The binder covered a largely helical surface of a DUF6572 domain-containing protein from Gammaproteobacteria, with a hydrophobic patch at its centre, acidic residues around the rim and a short loop at one edge. The binder was an antibody Fv. All structures and binding outcomes described here were computed, and none was measured.

Target sequence: MSIEQIEVIDAIGIDKETNEVVLTISDHLPWDDEHMFLLQDKLNTYLEFIESEQLNDVYPEALNRSVRINITCAYELSEFAFEFVQNVKNLGVNLTYDVLKS

Starting design: VH: DVQLQESGPGLVKPSQSLSLTCSVTGYSITGVHPWSWIRQFPGNKLEWMGYINSQGGTNFNPSLKSRFSITRDTSKNQFFLKLNSVTTEDTATYYCTRLRLFPPSFDFWGQGTSVTVSS VL: DIQLTQTTSSLSASLGDRVTISCRASQDIYGYLNWYQQKPDGTVKLLIYYASRLESGVPSRFTASGSGRDYSLAISNLEQEDIATYFCQQYYRGPITFGGGTKLEIK

Here is the predicted structure of the unmutated complex.
Amino acid sequence: MSIEQIEVIDAIGIDKETNEVVLTISDHLPWDDEHMFLLQDKLNTYLEFIESEQLNDVYPEALNRSVRINITCAYELSEFAFEFVQNVKNLGVNLTYDVLKS
Amino acid sequence: DVQLQESGPGLVKPSQSLSLTCSVTGYSITGVHPWSWIRQFPGNKLEWMGYINSQGGTNFNPSLKSRFSITRDTSKNQFFLKLNSVTTEDTATYYCTRLRLFPPSFDFWGQGTSVTVSS
Amino acid sequence: DIQLTQTTSSLSASLGDRVTISCRASQDIYGYLNWYQQKPDGTVKLLIYYASRLESGVPSRFTASGSGRDYSLAISNLEQEDIATYFCQQYYRGPITFGGGTKLEIK
Repeated sequence: MSIEQIEVIDAIGIDKETNEVVLTISDHLPWDDEHMFLLQDKLNTYLEFIESEQLNDVYPEALNRSVRINITCAYELSEFAFEFVQNVKNLGVNLTYDVLKS
Repeated sequence: DVQLQESGPGLVKPSQSLSLTCSVTGYSITGVHPWSWIRQFPGNKLEWMGYINSQGGTNFNPSLKSRFSITRDTSKNQFFLKLNSVTTEDTATYYCTRLRLFPPSFDFWGQGTSVTVSS
Repeated sequence: DIQLTQTTSSLSASLGDRVTISCRASQDIYGYLNWYQQKPDGTVKLLIYYASRLESGVPSRFTASGSGRDYSLAISNLEQEDIATYFCQQYYRGPITFGGGTKLEIK
């Protein structure tokens, strides 16, 4: 499952160090304009999932935990993508990313 | 349906502070979307003033400098603007809005409230 | 700050016409642009988000396109209810900014 499957939550888990529920986006794409469109649509799906009580229904361990969205990226973020992530954090979204090694 | 309604005085004297309330129904202001103030000057120019996000963090248009603040009362589902040291150049129609995340867009607007700054 | 220029401030057209409203950014904004309709009574609604996507409940005679610095809104088969002022708005970089508006009148 990946960012291209807009309507899918790719992974759900618990970060044992922070006690957060982590919703992961699997992002295998190089950073270009089409990727930025997909990322925004994918994030919207994730936020709707968080708001709609679906998270608590599908993953009861999420109850009373803070939620974080993490993007697991295959490619280093471009300057534009990095700036986008910072702006999303400023909007109040708990968002992080990892870049996988080659 | 999400609805927003502005309230407050329509006339404020120069050098005083302008305070407005936005009352929200149909959605909790502690949800994921930020809440914003936008004003429209005579001559139709729109200016985004700032937002308050779901965690209480704020971001303001630099043009307002330190004169502007946004606060909220989550128990009343309301958010507020305060604009200090007003001049006649602050005469405008003030809108409260929701900033929908992804893609960022102002998807719900209040009806607007007219504020005149005059002696 | 990113300036948005709507060079046509006022536009007259007949019922049933097609019109196009332009918006040009002072730099590339990569489709991070929305369109709003403001009715004469001051009420505002979102029409188009992300350059080309139609907001739910907006008639399909509204279409939009653009990339880079150049964006447009088209209204086909004009109706009386389309009398309004139309604004573009960018969210690519802070502060958020709006175009100067294009007022549409039906003659």

Binder residues carry H: or L: for the heavy or light chain and are numbered sequentially along each chain, not by an antibody scheme. Target residues have no prefix.

In the starting model, CDR-H3 lay on the hydrophobic patch around L43, L47, F84, V88 and L91. CDR-H1 reached E51, and CDR-H2 met N90, L91 and G92. The light chain covered F37, Q40 and F80 and formed salt bridges with D41 and E83. Each variant was made from the current lead, initially this design, and compared with it.

There was reason to expect that H:F102L + L:R53K made binding much weaker. H:F102 in CDR-H3 had rested against Q40, L43, N44, L47, F84 and V88, while L:R53 in CDR-L2 paired with D41. Both replacements kept the general chemistry but changed shape and reach. The variant could not be placed reliably on the target, and the two effects could not be separated.

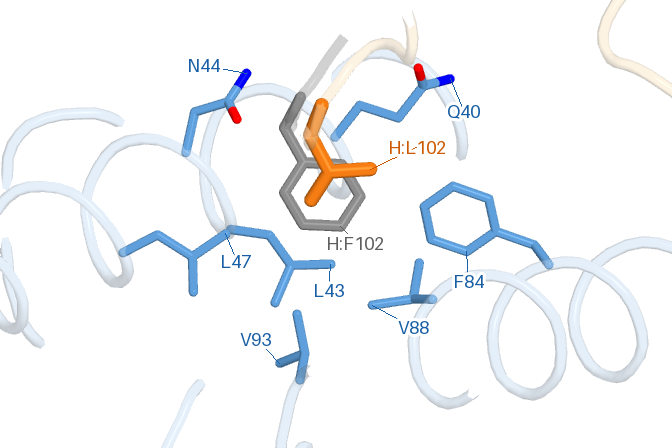
H:F102L beside Q40, L43, L47, F84 and V88, with the old side chain gray, the new one orange and target residues blue. Each close-up shows one of several predicted models, with close polar atoms joined by dashes; the description keeps to bonds found in a majority of the models.

Bearing H:Q55T, the binder was predicted to bind far less strongly. This CDR-H2 glutamine had only grazed G92, yet with threonine no dependable binding mode emerged. So slight a contact did not explain the size of the loss.

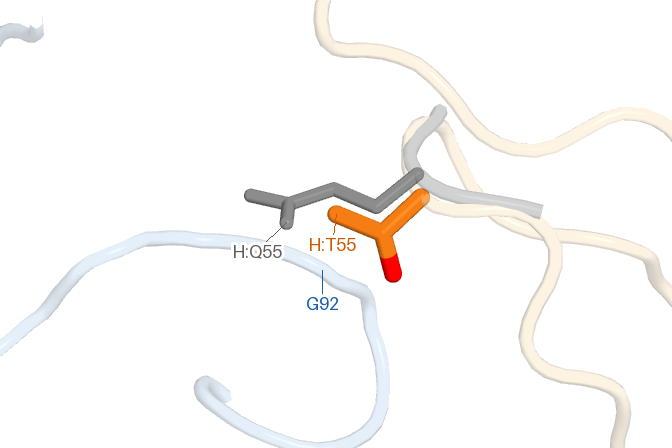
H:Q55T near G92.

Introducing H:Y51V + H:P103R sharply lowered the predicted affinity. H:Y51 in CDR-H2 had hydrogen-bonded to the N90 backbone and lain against N90 and L91, whereas H:P103 in CDR-H3 only brushed Q40. The variant's placement was uncertain. Valine lacks tyrosine's reach and hydroxyl, and replacing proline may have loosened CDR-H3, so either could have contributed.

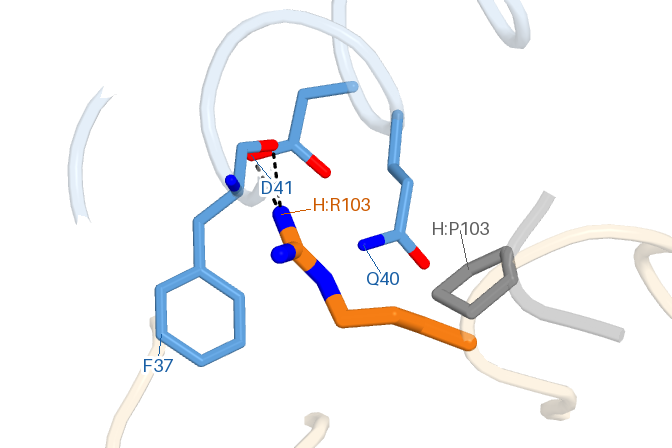
H:P103R with F37, Q40 and D41.

Relative to the current lead, L:Y32Q left the modelled interaction about as strong, and it was not carried forward. The CDR-L1 tyrosine had hydrogen-bonded to Q40 and leaned on F80, while glutamine made no consistent contact. Those interactions therefore seemed dispensable in this background.

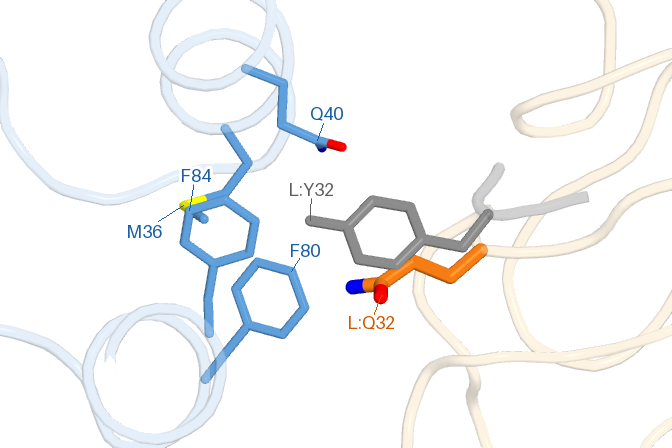
L:Y32Q with M36, Q40, F80 and F84.

With H:G31E + H:Y51L, predicted binding came out weaker. In CDR-H1, a glycine that skimmed E51 became a glutamate pressed against it, bringing two negative charges together. H:L51 gave up the tyrosine's bond to N90 and hardly reached L91. L:R53 gained contact with F37, but the H:N53 bond to N90 and the contacts of H:F102 and L:Y50 with Q40 were lost. Charge repulsion and a looser hold on N90 were both plausible causes.

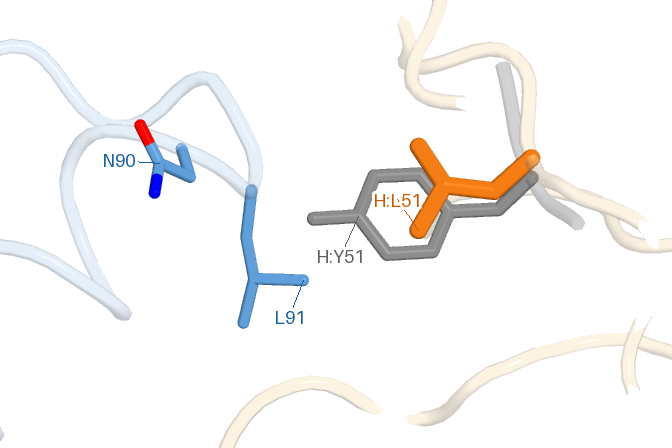
H:Y51L beside N90 and L91.

H:Q55G + L:Y30T was expected to weaken binding greatly. Both original residues were peripheral, with H:Q55 near G92 and L:Y30 of CDR-L1 lightly touching D33, F37 and F80. No reliable complex was obtained. The contacts offered little explanation, although this was another large loss involving H:Q55.

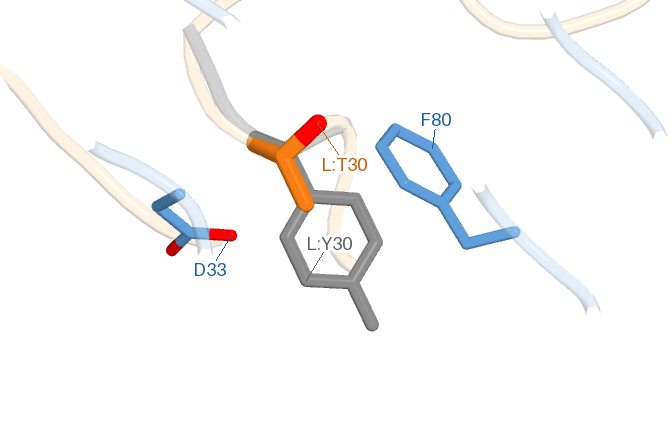
L:Y30T with D33 and F80, the variant laid onto the earlier design's pose.

Carrying L:R53M, the binder was modelled as binding much less strongly. Methionine kept a long side chain but removed the positive charge that had paired with D41, and the binder no longer settled convincingly on the target. As the mutation stood alone, it suggested that this salt bridge was an important anchor.

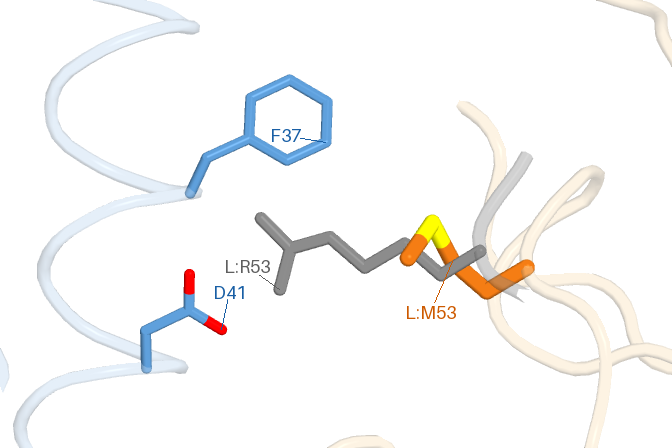
L:R53M beside F37 and D41.

Introducing H:P34S + L:R53G lowered the predicted affinity. H:P34 in CDR-H1 had sat against L91, which serine scarcely reached, and L:G53 traded the D41 salt bridge for a faint contact with F37. L:Y50 came away from Q40, while new contacts joined H:L99 to L91, H:L101 to V93 and L:Y32 to the F80 backbone. The complex could thus form without the salt bridge, but the gains apparently fell short of the losses.

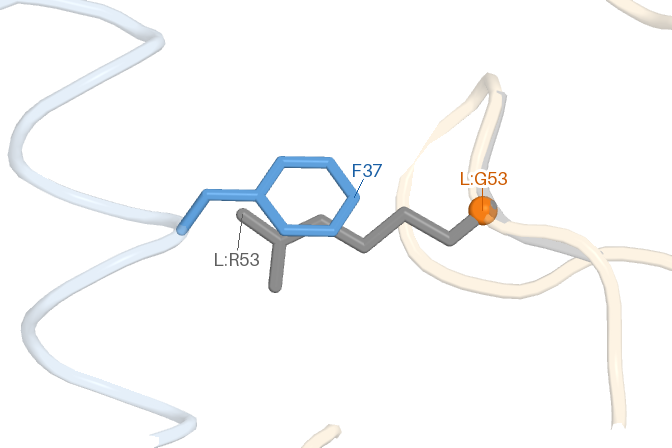
L:R53G near F37, the old binder laid onto the new pose.

Compared with the current lead, H:P104Y made the computed interaction weaker. The CDR-H3 proline had only brushed Q40 and L91. Tyrosine made fuller contact with L91 and H:V32 reached L47, though L:Y50 lost its hydrogen bond to Q40. The added packing did not pay off, perhaps because proline had helped to shape the loop.

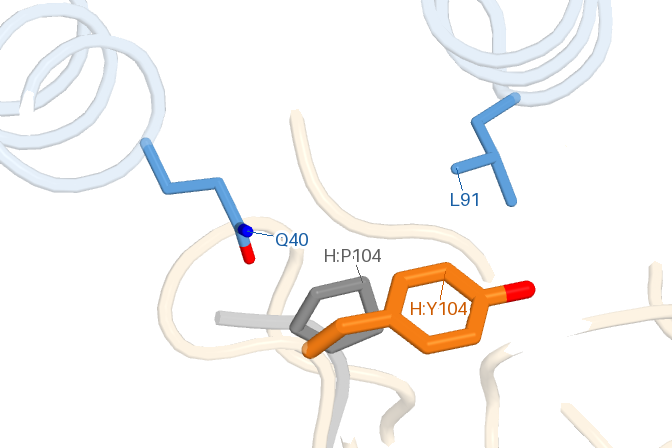
H:P104Y with Q40 and L91.

With L:Y32N + L:R93N, binding was predicted to be far weaker. The pair removed the tyrosine that met Q40 and F80 and the CDR-L3 arginine that paired with E83, leaving no trustworthy pose. Since L:Y32Q had been tolerated, the lost charge was the likelier cause, although asparagine at L:32 was not tested alone.

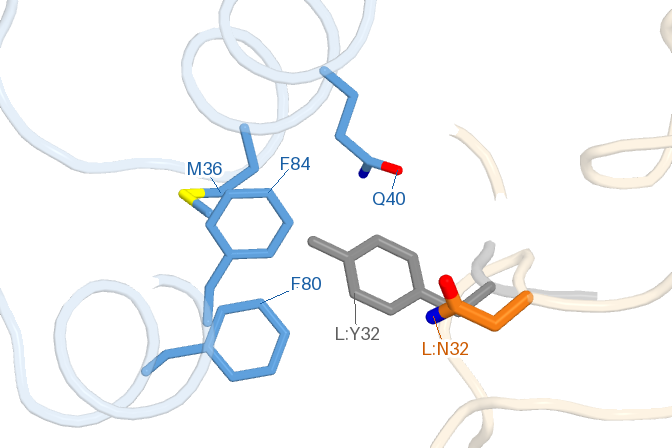
L:Y32N with M36, Q40, F80 and F84.

There was reason to expect much weaker binding from H:N53S + L:R53K. H:N53 in CDR-H2 had hydrogen-bonded to the N90 backbone and fitted against L91 and G92. The variant's position on the target was unresolved. Serine may have been too short for that bond, and lysine, seen again in a large loss, may have been a poor substitute for arginine's broad guanidinium group at D41.

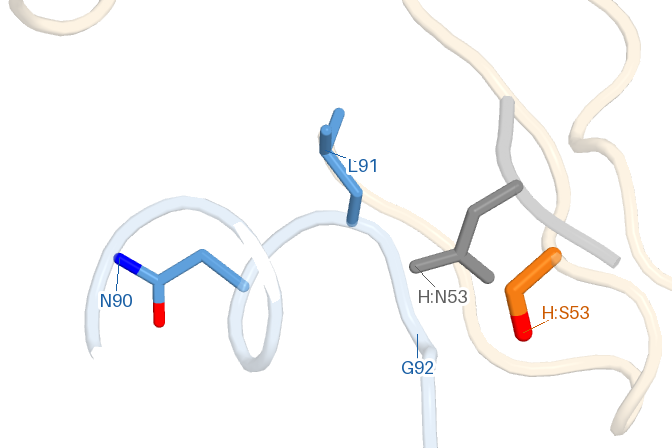
H:N53S beside N90, L91 and G92.

Bearing H:F102K + L:R93K, the binder was predicted to bind less strongly. L:K93 preserved the salt bridge to E83. H:K102, however, left the site that phenylalanine had filled, lying along L47, E48 and E51 and pairing with E51. The L:Y50 bond to Q40 also disappeared. A new salt bridge at the rim probably could not repay the loss of hydrophobic burial.

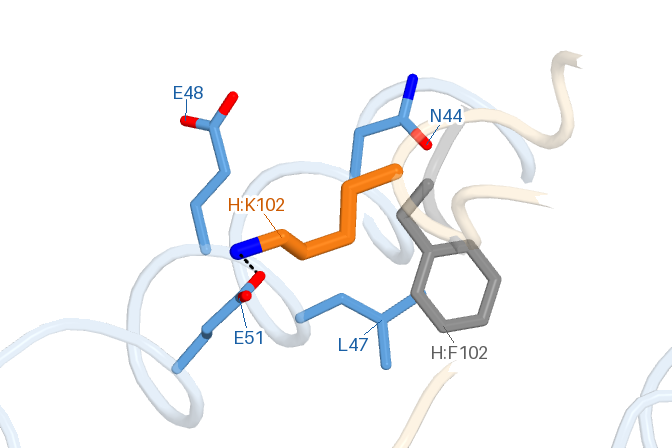
H:F102K with N44, L47, E48 and E51, the old binder laid onto the new pose.

Introducing H:L101V + H:F102L raised the predicted affinity, and this variant became the current lead. H:V101 kept the leucine's contact with L91 but not with L47, and H:L102 sat on L43, L47 and F84, a smaller footprint than phenylalanine's. Two smaller hydrophobic side chains may have let CDR-H3 seat more comfortably. The earlier result with H:F102L could then have reflected its partner L:R53K, or a need for valine next door.

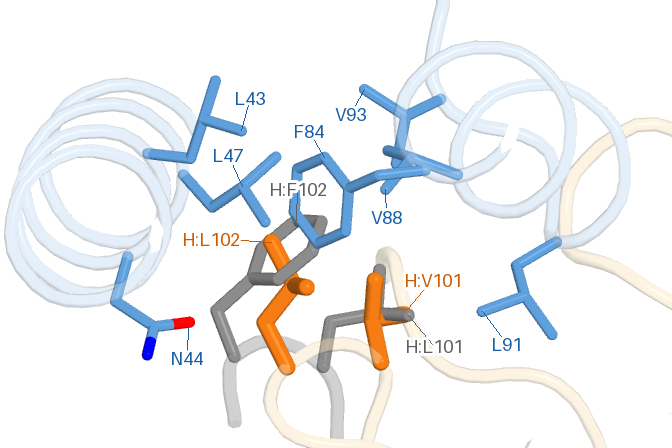
H:L101V + H:F102L with L43, L47, F84, V88 and L91.

Relative to that lead, H:P34A + L:Y30N strengthened the modelled interaction, and both mutations were carried forward. H:A34 retained only a light touch on L91. L:Y30, by then resting on F80, became an asparagine lying loosely near D33 and F37. L:Y32 gained a hydrogen bond to Q40, while those from the H:V32 backbone to E51 and from H:Q55 to the G92 backbone were lost. These contacts did not clearly explain the gain, and neither mutation could be credited alone.

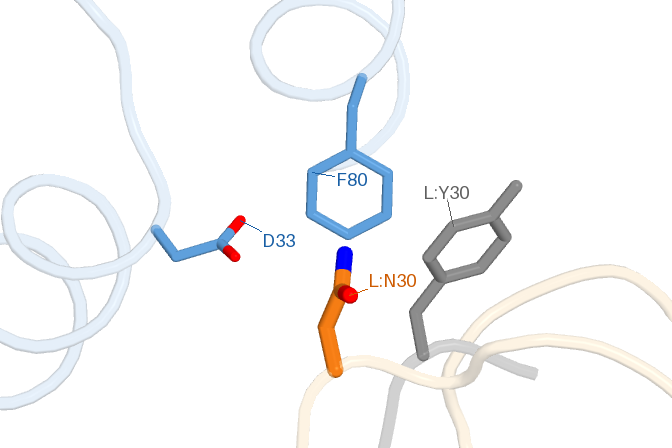
L:Y30N with D33 and F80.

With H:N53P + L:N30P, predicted binding came out far weaker than for the current lead. H:P53 still met L91 but could not donate the hydrogen bond to N90, and it lost G92. L:P30 moved onto F80, while L:Y32 and L:Y92 left that residue and L:Y32 lost its bond to Q40. A restored bond from H:V32 to E51 and extra CDR-H3 contact with Q40 and N44 did not compensate. Either proline may also have distorted its loop.

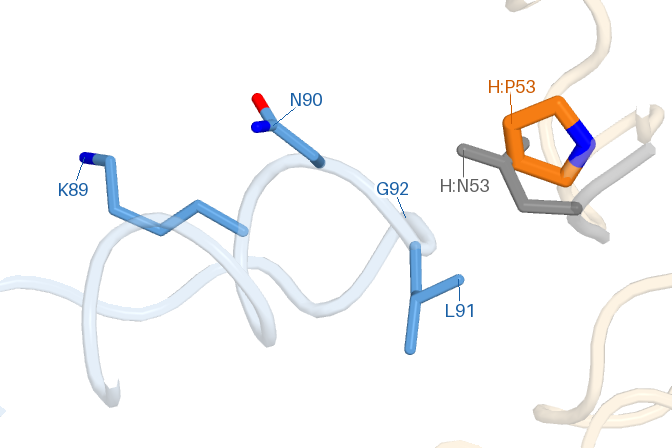
H:N53P with K89, N90, L91 and G92.

H:N53F was expected to make binding much weaker. It replaced the small amide that bonded to N90 and nestled against L91 and G92, and no credible pose remained. A bulky ring with no hydrogen-bond donor probably suited this stretch of exposed backbone poorly. The result agreed with the serine and proline variants, this time without an accompanying mutation.

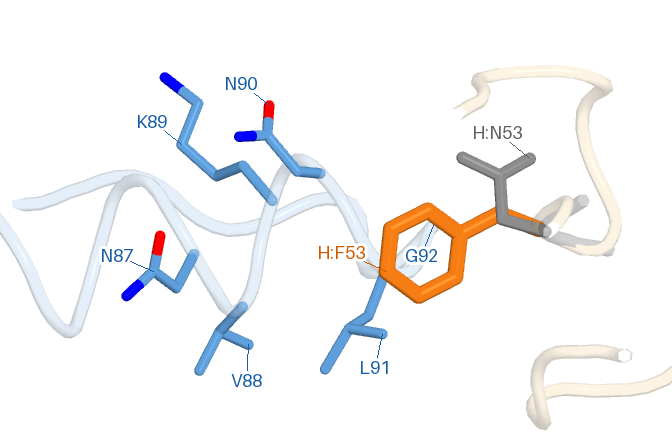
H:N53F with N87, N90, L91 and G92, the variant laid onto the earlier design's pose.

Carrying L:Y50V, the binder was predicted to bind more strongly, and it became the current lead. The CDR-L2 tyrosine had lain against F37 and Q40 and hydrogen-bonded to Q40. Valine kept only the F37 contact, while L:N30 now rested on D33 and hydrogen-bonded to it. The smaller side chain may have let the light chain settle closer there. This also suggested that losing the L:Y50 bond to Q40 had not by itself caused the earlier setbacks.

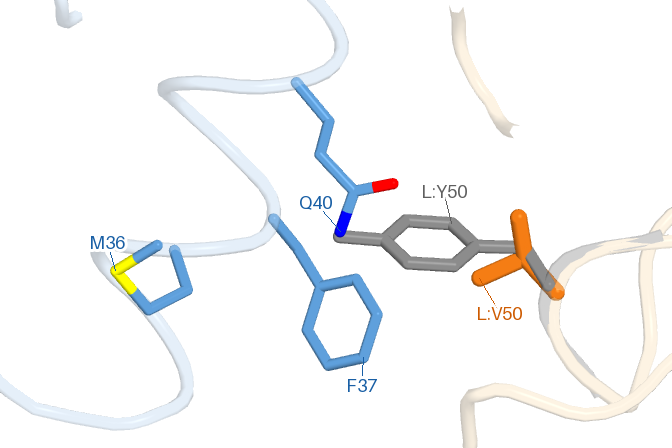
L:Y50V with M36, F37 and Q40.

Introducing L:V50Y + L:I96W lowered the predicted affinity. The restored tyrosine lay on Q40 and hydrogen-bonded to the backbone of Q40 and D41. In CDR-L3, L:I96 had made no lasting contact, and tryptophan only just reached L91. Undoing L:Y50V could have accounted for the decline, so the tryptophan's own effect remained unclear.

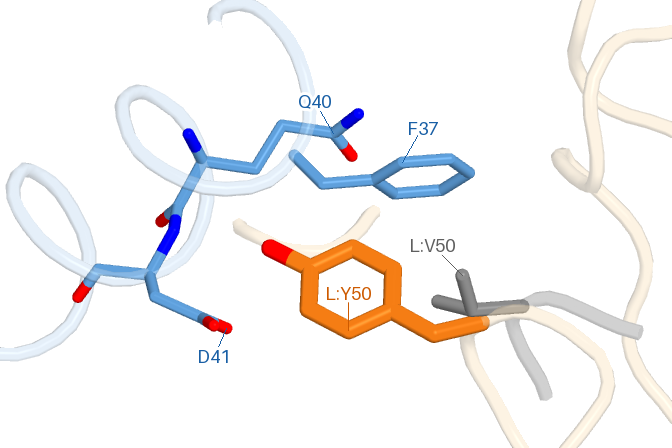
L:V50Y with F37, Q40 and D41.

The best design overall carried H:P34A + H:L101V + H:F102L + L:Y30N + L:Y50V. Its interface was modelled with confidence, and its predicted binding was far stronger than that of the starting design.

Final design: VH: DVQLQESGPGLVKPSQSLSLTCSVTGYSITGVHAWSWIRQFPGNKLEWMGYINSQGGTNFNPSLKSRFSITRDTSKNQFFLKLNSVTTEDTATYYCTRLRVLPPSFDFWGQGTSVTVSS VL: DIQLTQTTSSLSASLGDRVTISCRASQDINGYLNWYQQKPDGTVKLLIYVASRLESGVPSRFTASGSGRDYSLAISNLEQEDIATYFCQQYYRGPITFGGGTKLEIK

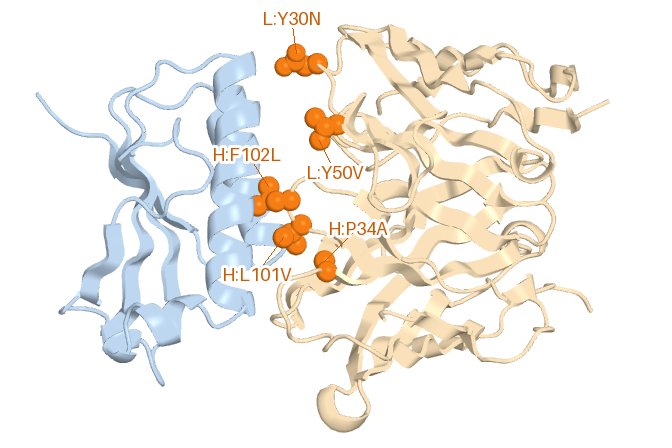
The whole final complex, with the target pale blue, the binder pale orange and side chains that differ from the start as orange spheres.

The predictions favored a hydrophobic centre of moderate bulk. In the final model, H:L102 lay against Q40, L43, N44, L47, F84 and V88, while H:L99 and H:V101 covered L91. At the loop edge, they favored the small amide of H:N53 bonded to the N90 backbone, with the ring of H:Y51 alongside. H:Y27 and H:V32 met E51. On the light chain, the preferred arrangement had arginine at L:53 for D41, a positive charge at L:93 for E83, valine at L:50 against F37 and asparagine at L:30 for D33. L:Y32 and L:Y92 added aromatic contact with F80, although L:Y32 had appeared replaceable in the starting design.

The predictions argued against replacing H:N53, L:R53 or H:Q55, the last for reasons the contacts did not reveal, and against tyrosine at H:104. With less certainty, because the mutations came in pairs, they also disfavored a charge at H:102, an acid facing E51 and aliphatic replacements for H:Y51. Extra contacts alone were a poor guide: every predicted gain came with smaller side chains, and with the N90 hydrogen bond from H:N53 and both salt bridges left in place.